# Reading a Nanobody Interface: Grease, Charge and a Tight Loop

## The surface to be matched

How does one small binding face satisfy a surface that is greasy in one place, acidic in another and polar in between? That is the problem here. The target is a bacterial YCII-related domain-containing protein, and the binder is a nanobody. Every structure and outcome below is a computer prediction taken from a model's own scoring of the interface; nothing has been measured.

Target sequence: MNLWQYLNFVNKAEEMEMGKQLVLVGLVEPKKDKVEAFNEWYLGNHVEDTFNCPAITSVRCFKAQKGFLGDAPSGYMTIYEFEVEDAEVAEKLLGEYQSDPDSWEKREPNNGSMEIVGAGWYLEEIAFS

Starting nanobody: QVQLVESGGGLVQAGGSLRLSCAASGITSLINWIGWYRQAPGKERELVAGIIIKFGDTYYADSVKGRFTISRDNAKNTVYLQMNSLKPEDTAVYYCAAMLWLENSPDYWGQGTQVTVSS

Structure prediction before any mutation:
Amino acid sequence: MNLWQYLNFVNKAEEMEMGKQLVLVGLVEPKKDKVEAFNEWYLGNHVEDTFNCPAITSVRCFKAQKGFLGDAPSGYMTIYEFEVEDAEVAEKLLGEYQSDPDSWEKREPNNGSMEIVGAGWYLEEIAFS
Amino acid sequence: QVQLVESGGGLVQAGGSLRLSCAASGITSLINWIGWYRQAPGKERELVAGIIIKFGDTYYADSVKGRFTISRDNAKNTVYLQMNSLKPEDTAVYYCAAMLWLENSPDYWGQGTQVTVSS
Repeated sequence: MNLWQYLNFVNKAEEMEMGKQLVLVGLVEPKKDKVEAFNEWYLGNHVEDTFNCPAITSVRCFKAQKGFLGDAPSGYMTIYEFEVEDAEVAEKLLGEYQSDPDSWEKREPNNGSMEIVGAGWYLEEIAFS
Repeated sequence: QVQLVESGGGLVQAGGSLRLSCAASGITSLINWIGWYRQAPGKERELVAGIIIKFGDTYYADSVKGRFTISRDNAKNTVYLQMNSLKPEDTAVYYCAAMLWLENSPDYWGQGTQVTVSS
């Protein structure tokens, strides 16, 4: 094996071992009569509290600016990156974090301020940068 | 987005058994977790037992371990609390509560059902 063949082999092995990014996409909005409560809870505390889940590596929350083809699907889109690639494993880890009774007495309640429009698990297929 | 209705409370003698039911309706696929809380007069509400709906993992308070069993019937969207070897100190109003996915605390509550254990 010459040097060029070796370097190409090493690069292919590294690509084969690279994990793909799994995300949870949450589509939410405030209930109409509870916008201030939602903003204080969701943006002020809840997104960060969810980030404290050990399986989550990054969170970005986006506010809808406008529709494009039709309306934006929700008022907010929150994207959670997970350190694992299997959605079922990630969902179990999230559920265990959220349902830990030692934790939620310290968490702020949402006071019924959130409407969940939709949510889904997505695994990265391709990426450019 | 969800509603919860408890049933199965009543009067029972010490050492007896009761089974509570928590029936969920609405968009029940949103439910991550259901738990049972109880509140006796003049006391703070306490979590008794809980279950992660999809995965079946359970939690029990120390005061009820070995006597109470939480279970689910996902086809009926119902969670049960089987209470055995009841003691007078188990007397309370029992509430079921649900936590949805994307929430980090229970925000949906039933009306409560009274359990009275006589000596």

Residues are numbered sequentially along each chain. The target's strands offer an oily patch around Ile116. One of its helices carries Glu88 and Glu91, with Glu96 close by. Trp104 gives a broad aromatic surface, and loop residues such as Ser99 and Asn110 offer hydrogen bonds. In the starting model, the nanobody's Leu30 and Leu102 cover Ile116, its Lys54 pairs with the two helix glutamates, and its Trp33 lies against Trp104.

Each variant below is built on the baseline, meaning the best design so far.

## CDR2 and the loops beside it

Should I52R + N104G go into the affinity-maturation round?

Yes; the pair is predicted to strengthen binding, and it becomes the new baseline. In CDR2, Ile52 touches the target's Glu96 and Ser99. Arg52 keeps both contacts and adds a hydrogen bond to Ser99. In CDR3, Asn104 bonds with the target's His46, Asp49 and Thr50, whereas Gly104 keeps only a backbone hydrogen bond to Arg107. The gain may come from arginine's positive charge suiting the acidic neighbourhood of Glu96, but the two substitutions are not separated.

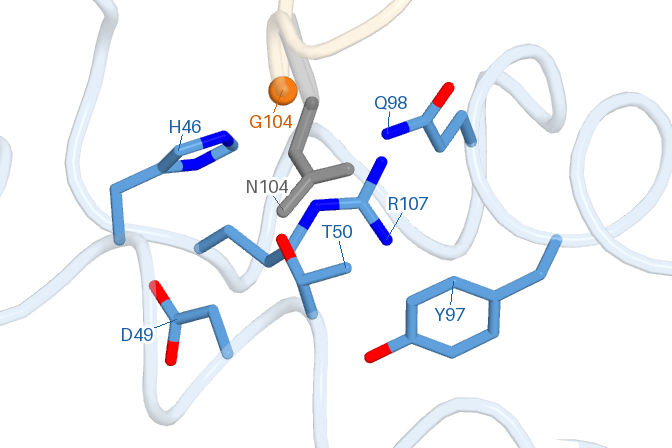
N104G in close-up, with the old side chain gray, the new one orange and target residues including His46, Asp49, Thr50 and Arg107 blue. Here and below, any dashes link polar atoms that lie close in one sampled model; the discussion ignores those that don't recur across predictions.

Describe the binding consequence of the L30G + F55K variant.

Decline, and a steep one by the model's estimate, so the baseline stays put. Leu30, in CDR1, covers the target's Ile116, while Phe55, in CDR2, rests on Glu91 and Lys92. The model finds no reliable placement for the variant, so its new contacts cannot be read. One plausible factor is that Lys55 would bring a positive charge near the target's Lys92, which is also positive.

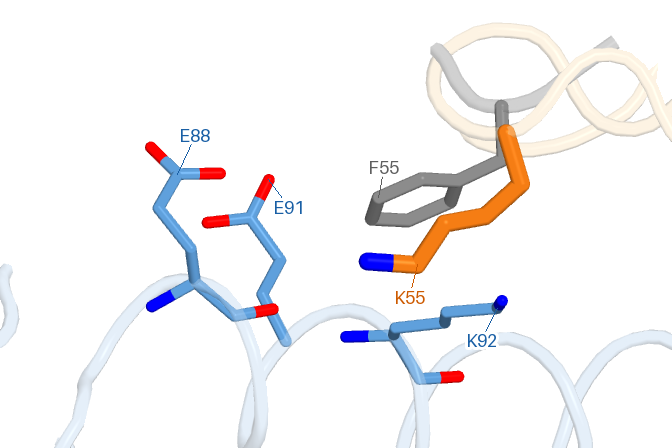
F55K laid onto the earlier design's pose, near the target's Glu88, Glu91 and Lys92.

## CDR3 beside the tryptophan

If it isn't too much trouble, could you let me know whether M99Q + E103T is likely to hurt the interaction with the target?

No, it should actually help, according to the prediction, and both substitutions join the baseline. Met99 lies against the target's Gln98, Ser99 and Trp104. Gln99 stays against the last two and hydrogen-bonds to the backbone of Gln98. Glu103 gives up a backbone bond to Gln98 and a side-chain bond to Asn110, leaving Thr103 with only light contacts. Nearby, the binder's Asn32 and Leu102 each gain a hydrogen bond. Glutamine's polar side chain probably suits this exposed backbone better than methionine's.

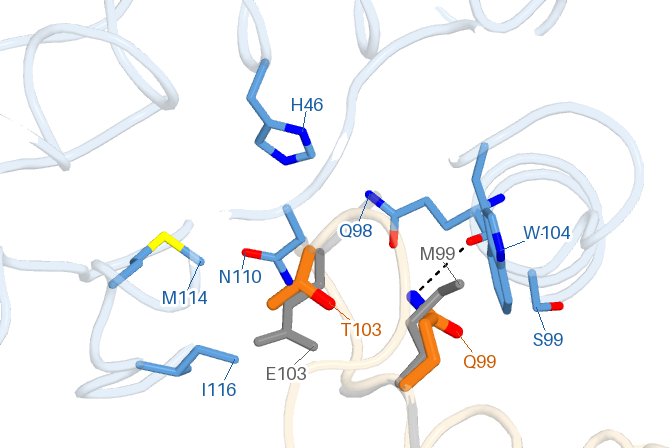
M99Q and E103T in close-up, with target residues including Gln98, Ser99, Trp104 and Asn110.

Should W33A + T103S go into the affinity-maturation round?

No; it is predicted to weaken binding, and the baseline is kept. Trp33, in CDR1, spans the target's Ser99 and Trp104; Ala33 reaches only Trp104. Ser103 does gain a backbone bond to Gln98 and a side-chain bond to Asn110. Against that, the binder's Gln99 loses its bond to the Gln98 backbone, and Leu102 loses touch with Ile116. Alanine is far smaller than tryptophan, so lost aromatic surface is a likely contributor.

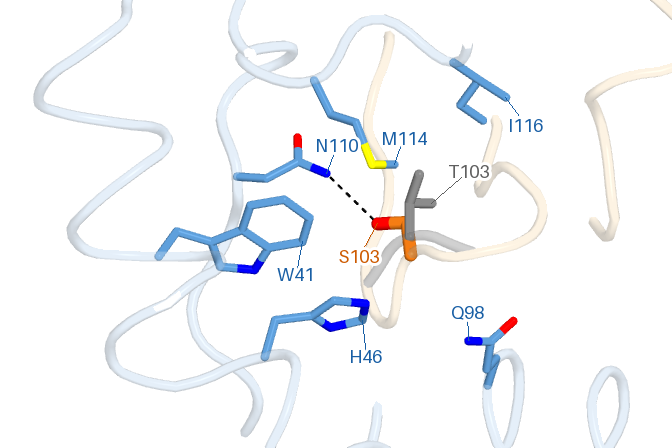
T103S in close-up, with target residues including Gln98, Asn110 and Met114.

Describe the binding consequence of the S105D + D107E variant.

Improvement, or so the model expects, and the baseline now carries both substitutions. Ser105 touches the target's Trp104 and makes two hydrogen bonds with Asn110, one through its own backbone and one through its side chain. Asp105 keeps all of this and also rests against Asn110. Asp107 merely touches Asn110, but Glu107 hydrogen-bonds to it and forms a salt bridge with the target's Lys31. That new pairing of opposite charges may explain part of the gain.

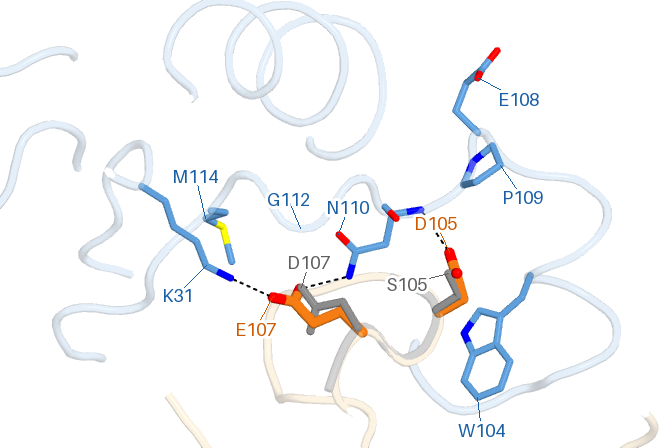
S105D and D107E in close-up, with target residues including Lys31, Trp104 and Asn110.

## The acidic helix and the oily strands

If it isn't too much trouble, could you let me know whether K54F + L102V is likely to hurt the interaction with the target?

Yes, the model expects it to hurt badly, and the baseline is unchanged. Lys54, in CDR2, forms salt bridges with the target's Glu88 and Glu91. Leu102, in CDR3, covers Ile116 while its backbone bonds to His46 and Gln98. No trustworthy pose emerges for the variant, so the new contacts are unknown. Phenylalanine has no charge to offer the two glutamates, which may be part of the trouble.

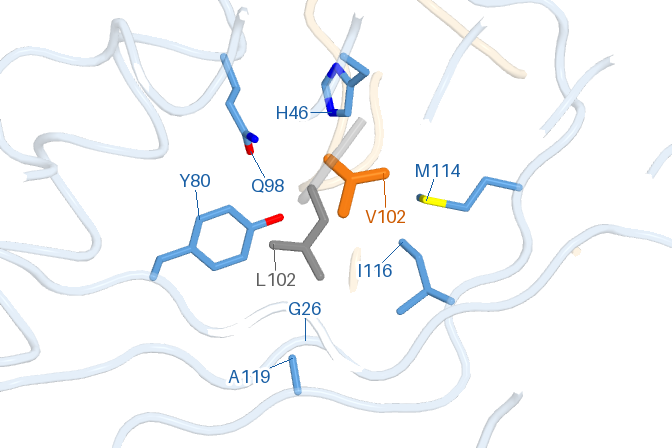
L102V laid onto the earlier design's pose, with target residues including His46, Tyr80, Ile116 and Ala119.

Should L30D + G104I go into the affinity-maturation round?

No; it is predicted to undermine binding severely, so the baseline holds. Leu30 sits on the target's Ile116, but Asp30 finds no lasting contact. Ile104 gains contact with the target's His46 and Trp104, where Gly104 only grazed the surface, and the binder's Arg52 gains a salt bridge with Glu96. Meanwhile the binder's Gln1 lets go of Glu115 and Ile116. A charged aspartate is probably a poor match for the oily surface around Ile116.

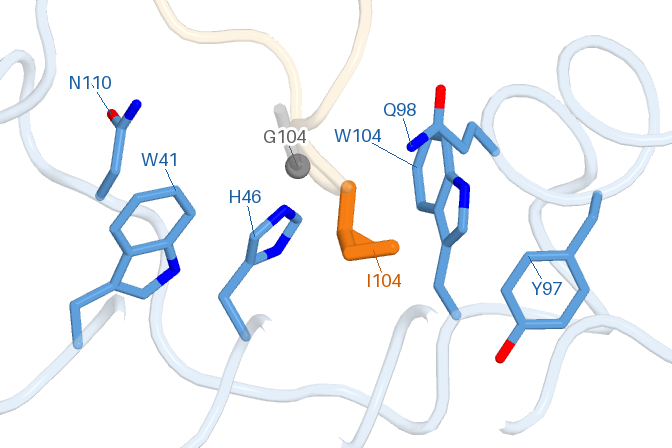
G104I in close-up, with target residues including His46, Gln98 and Trp104.

Describe the binding consequence of the L30P + L102E variant.

Decline; the predicted loss is large, and the baseline remains. Both leucines cover the target's Ile116 in the baseline, one from CDR1 and one from CDR3. The variant settles into no dependable pose, so nothing firm can be said about its contacts. Glu102 would bring a negative charge to an oily patch, a likely mismatch, though Pro30 could share the blame.

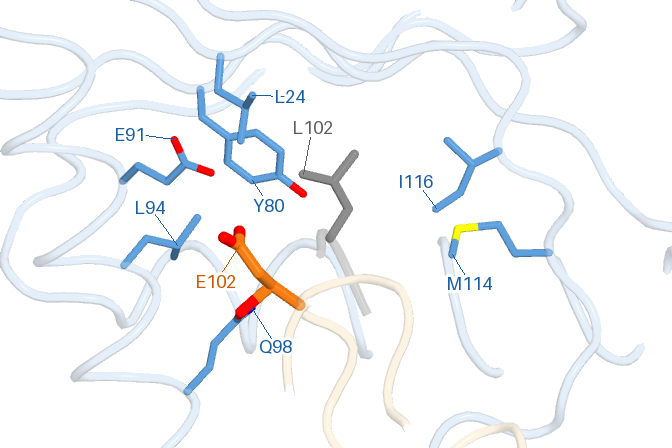
L102E in close-up, with target residues including Leu24, Tyr80, Met114 and Ile116.

If it isn't too much trouble, could you let me know whether L30I + G104P is likely to hurt the interaction with the target?

Yes, and heavily, if the prediction holds; the baseline carries on as before. Ile30 still covers the target's Ile116, as Leu30 did. Pro104 even gains contact with the target's Trp41, His46 and Arg107. Elsewhere, the binder's Arg52 and Gln99 lose hydrogen bonds to the backbones of Ser99 and Gln98. Those lost polar contacts may matter, but the contacts alone do not account for so large a drop.

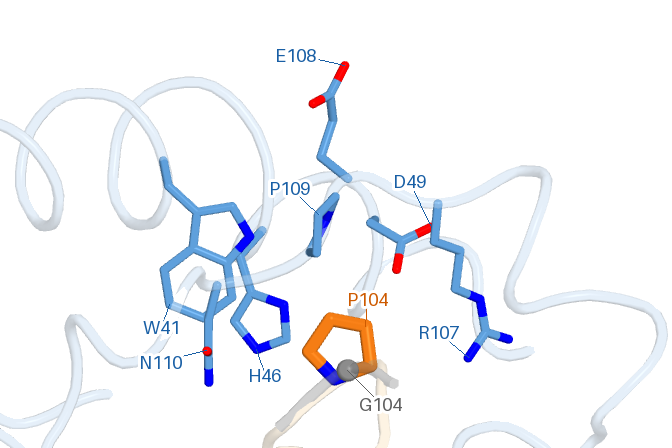
G104P in close-up, with target residues including Trp41, His46 and Arg107.

Should L30G + R52H go into the affinity-maturation round?

No; the model predicts a severe loss of binding, and the baseline is retained. Arg52 rests against the target's Glu96 and hydrogen-bonds to both the side chain and the backbone of Ser99, while Leu30 covers Ile116. Neither replacement can be placed with confidence. Glycine has no side chain with which to cover Ile116, which probably contributes.

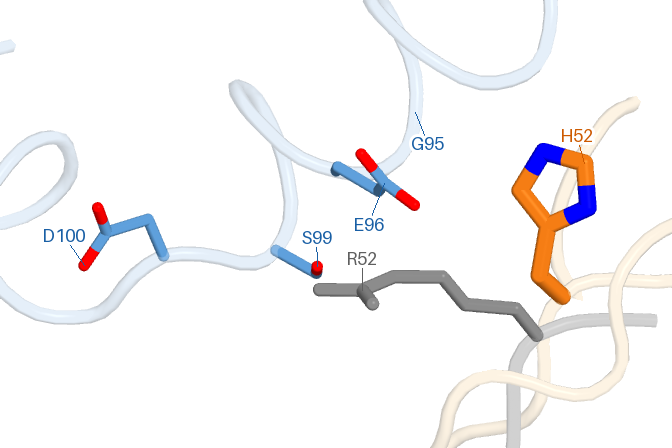
R52H in close-up, with the target's Gly95, Glu96, Ser99 and Asp100.

## CDR1's polar contact and the CDR3 loop

Describe the binding consequence of the N32M + G104L variant.

Decline, again predicted to be large, with no change to the baseline. In CDR1, Asn32 hydrogen-bonds to the target's Ser99 and to the backbone of Gly95. Met32 touches Gly95, Gln98 and Ser99 but makes neither bond, as expected of a side chain so much less polar. Leu104 gains many contacts, among them the target's His46, Tyr97 and Arg107, yet the binder's Trp33 loses its hold on Trp104. More contact at one position evidently need not mean better predicted binding.

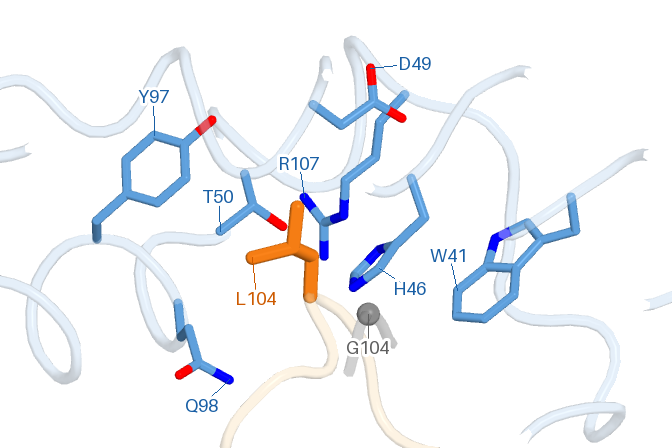
G104L in close-up, with target residues including His46, Asp49, Tyr97 and Arg107.

If it isn't too much trouble, could you let me know whether K54G + E107Y is likely to hurt the interaction with the target?

Yes, it is predicted to do serious harm, and the baseline stands. Lys54 pairs with the target's Glu88 and Glu91; Glu107 pairs with Lys31 and hydrogen-bonds to Asn110. The variant's pose is too uncertain to interpret. Both substitutions remove a charge that had an opposite partner, a reasonable suspect for the loss.

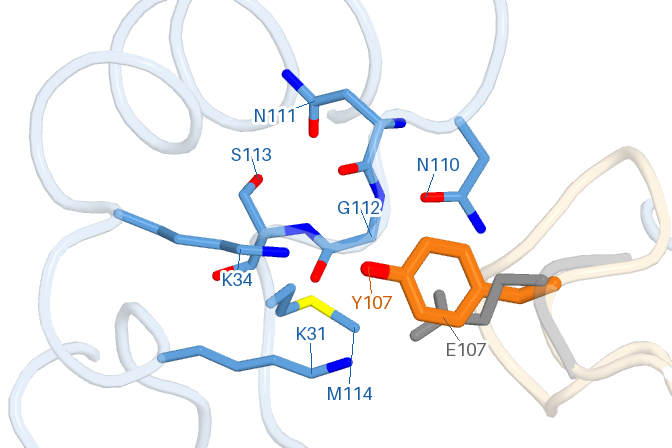
E107Y laid onto the earlier design's pose, with target residues including Lys31, Asn110 and Gly112.

Should T103S + G104N go into the affinity-maturation round?

No; binding is predicted to weaken, though less drastically than with K54G + E107Y, and the baseline is untouched. Thr103 touches the target's Met114, and Ser103 makes only glancing contacts. Asn104 gains hydrogen bonds to Asn110 and to the backbone of Glu108. In exchange, the binder's Glu107 loses its bond to Asn110, and Arg52 loses one to the Ser99 backbone. The new polar contacts perhaps fail to repay those lost.

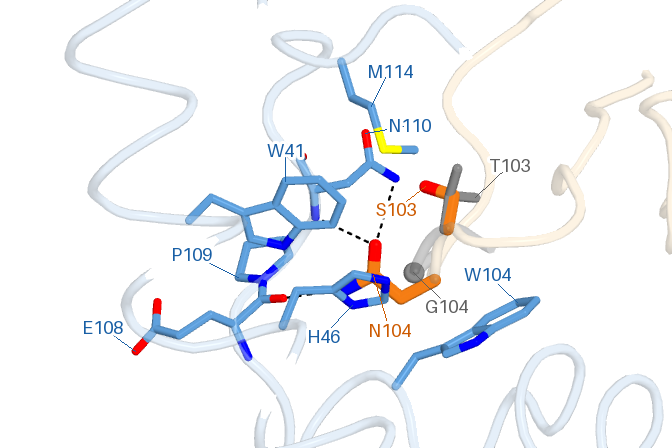
G104N and T103S in close-up, with target residues including Glu108, Asn110 and Met114.

Describe the binding consequence of the K54T + L102F variant.

Decline, with a large predicted drop that leaves the baseline as it was. Phe102 keeps both backbone bonds and spreads over the target's Leu24, Gly26, Tyr80, Ile116 and Ala119. Thr54, however, only brushes Glu91, and the binder's Asn32 lets go of Gly95. Threonine is uncharged and cannot replace lysine's salt bridges, which may outweigh the extra oily contact.

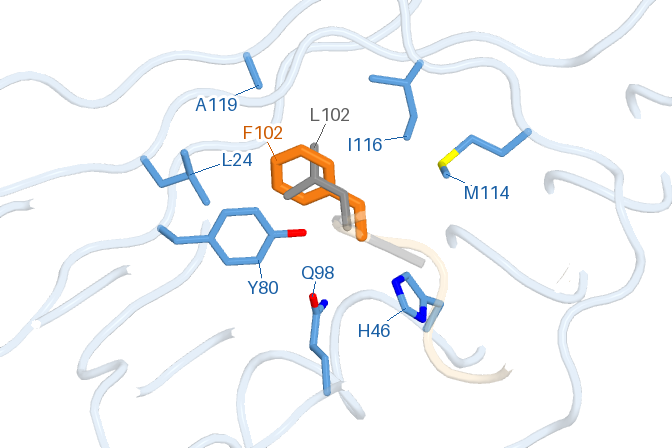
L102F in close-up, with target residues including Leu24, Tyr80, Ile116 and Ala119.

If it isn't too much trouble, could you let me know whether L102Q + D105Y is likely to hurt the interaction with the target?

Yes, the predicted damage is large, and the baseline does not move. Gln102 keeps the backbone bonds and adds a side-chain bond to the target's His46, but it leaves Ile116, as does the binder's Leu30. Tyr105 still touches Trp104 but loses every contact with Asn110. Polar glutamine is probably a weaker partner than leucine for the oily patch.

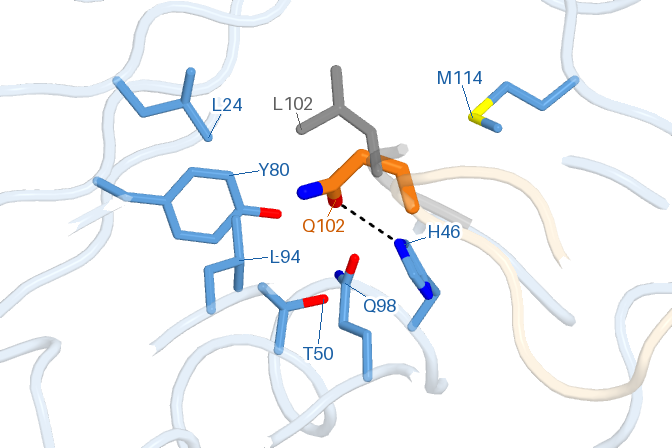
L102Q in close-up, with target residues including Leu24, His46, Tyr80 and Met114.

Should Q99H + D105H go into the affinity-maturation round?

No; it is predicted to undermine binding strongly, and the baseline is kept. His99 touches only the target's Trp104, losing Ser99 and the hydrogen bond to the Gln98 backbone. His105 touches Trp104 and Pro109 but loses its contacts with Asn110. Contact with the tryptophan survives at both positions, so the missing polar contacts are the likelier problem.

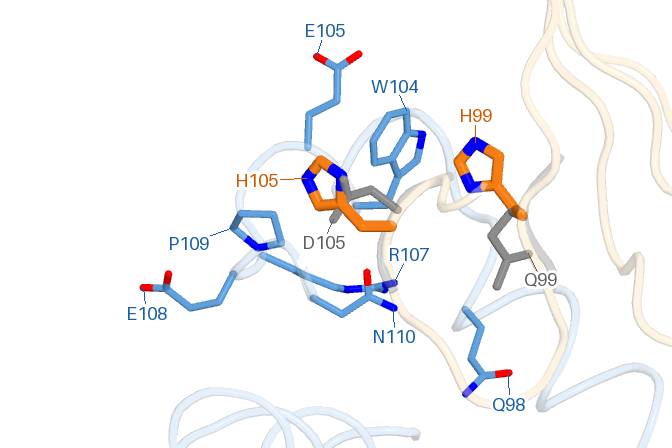
D105H and Q99H in close-up, with target residues including Gln98, Trp104, Pro109 and Asn110.

## What this target wants from a binder

The last baseline is the overall best, predicted to bind far better than the starting design. It carries I52R, M99Q, E103T, N104G, S105D and D107E.

Final nanobody: QVQLVESGGGLVQAGGSLRLSCAASGITSLINWIGWYRQAPGKERELVAGIRIKFGDTYYADSVKGRFTISRDNAKNTVYLQMNSLKPEDTAVYYCAAQLWLTGDPEYWGQGTQVTVSS

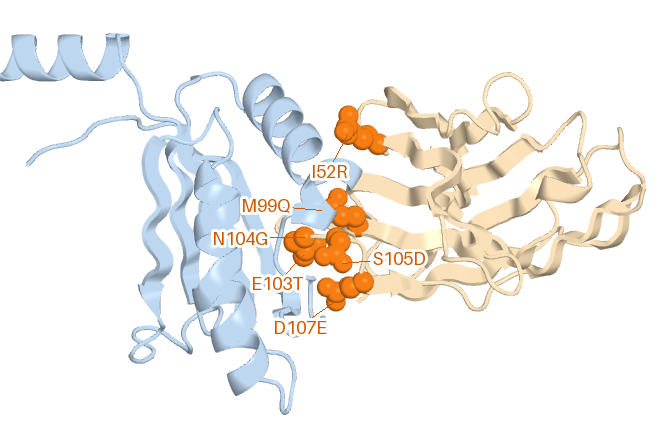
The whole final complex, with the target pale blue, the binder pale orange and the side chains that differ from the start shown as orange spheres.

Every variant joins two substitutions, so these lessons describe what the predictions favor, not the proven effect of any single residue.

For the oily patch at the target's Ile116, they favor leucine at binder positions 30 and 102. Charged, polar and even other oily replacements there all sit in losing pairs. For the acidic helix, they favor lysine at 54, facing Glu88 and Glu91; no uncharged substitute succeeds. Arginine at 52 suits the area around Glu96 and Ser99, and Asn32 adds polar contacts nearby.

Around the target's Trp104, the favored set is a broad aromatic at 33, glutamine at 99 and aspartate at 105, the last two also hydrogen-bonding to the target's backbone. Glutamate at 107 answers Lys31. Threonine at 103 is favored more tentatively, since serine was tried only alongside other changes.

Position 104 is best left as glycine: isoleucine, proline, leucine and a return to asparagine all gain contacts there, yet all belong to losing pairs. The things to avoid, then, are charge on the oily patch, lost charge opposite the glutamates, and bulk at 104 added merely to touch more of the target.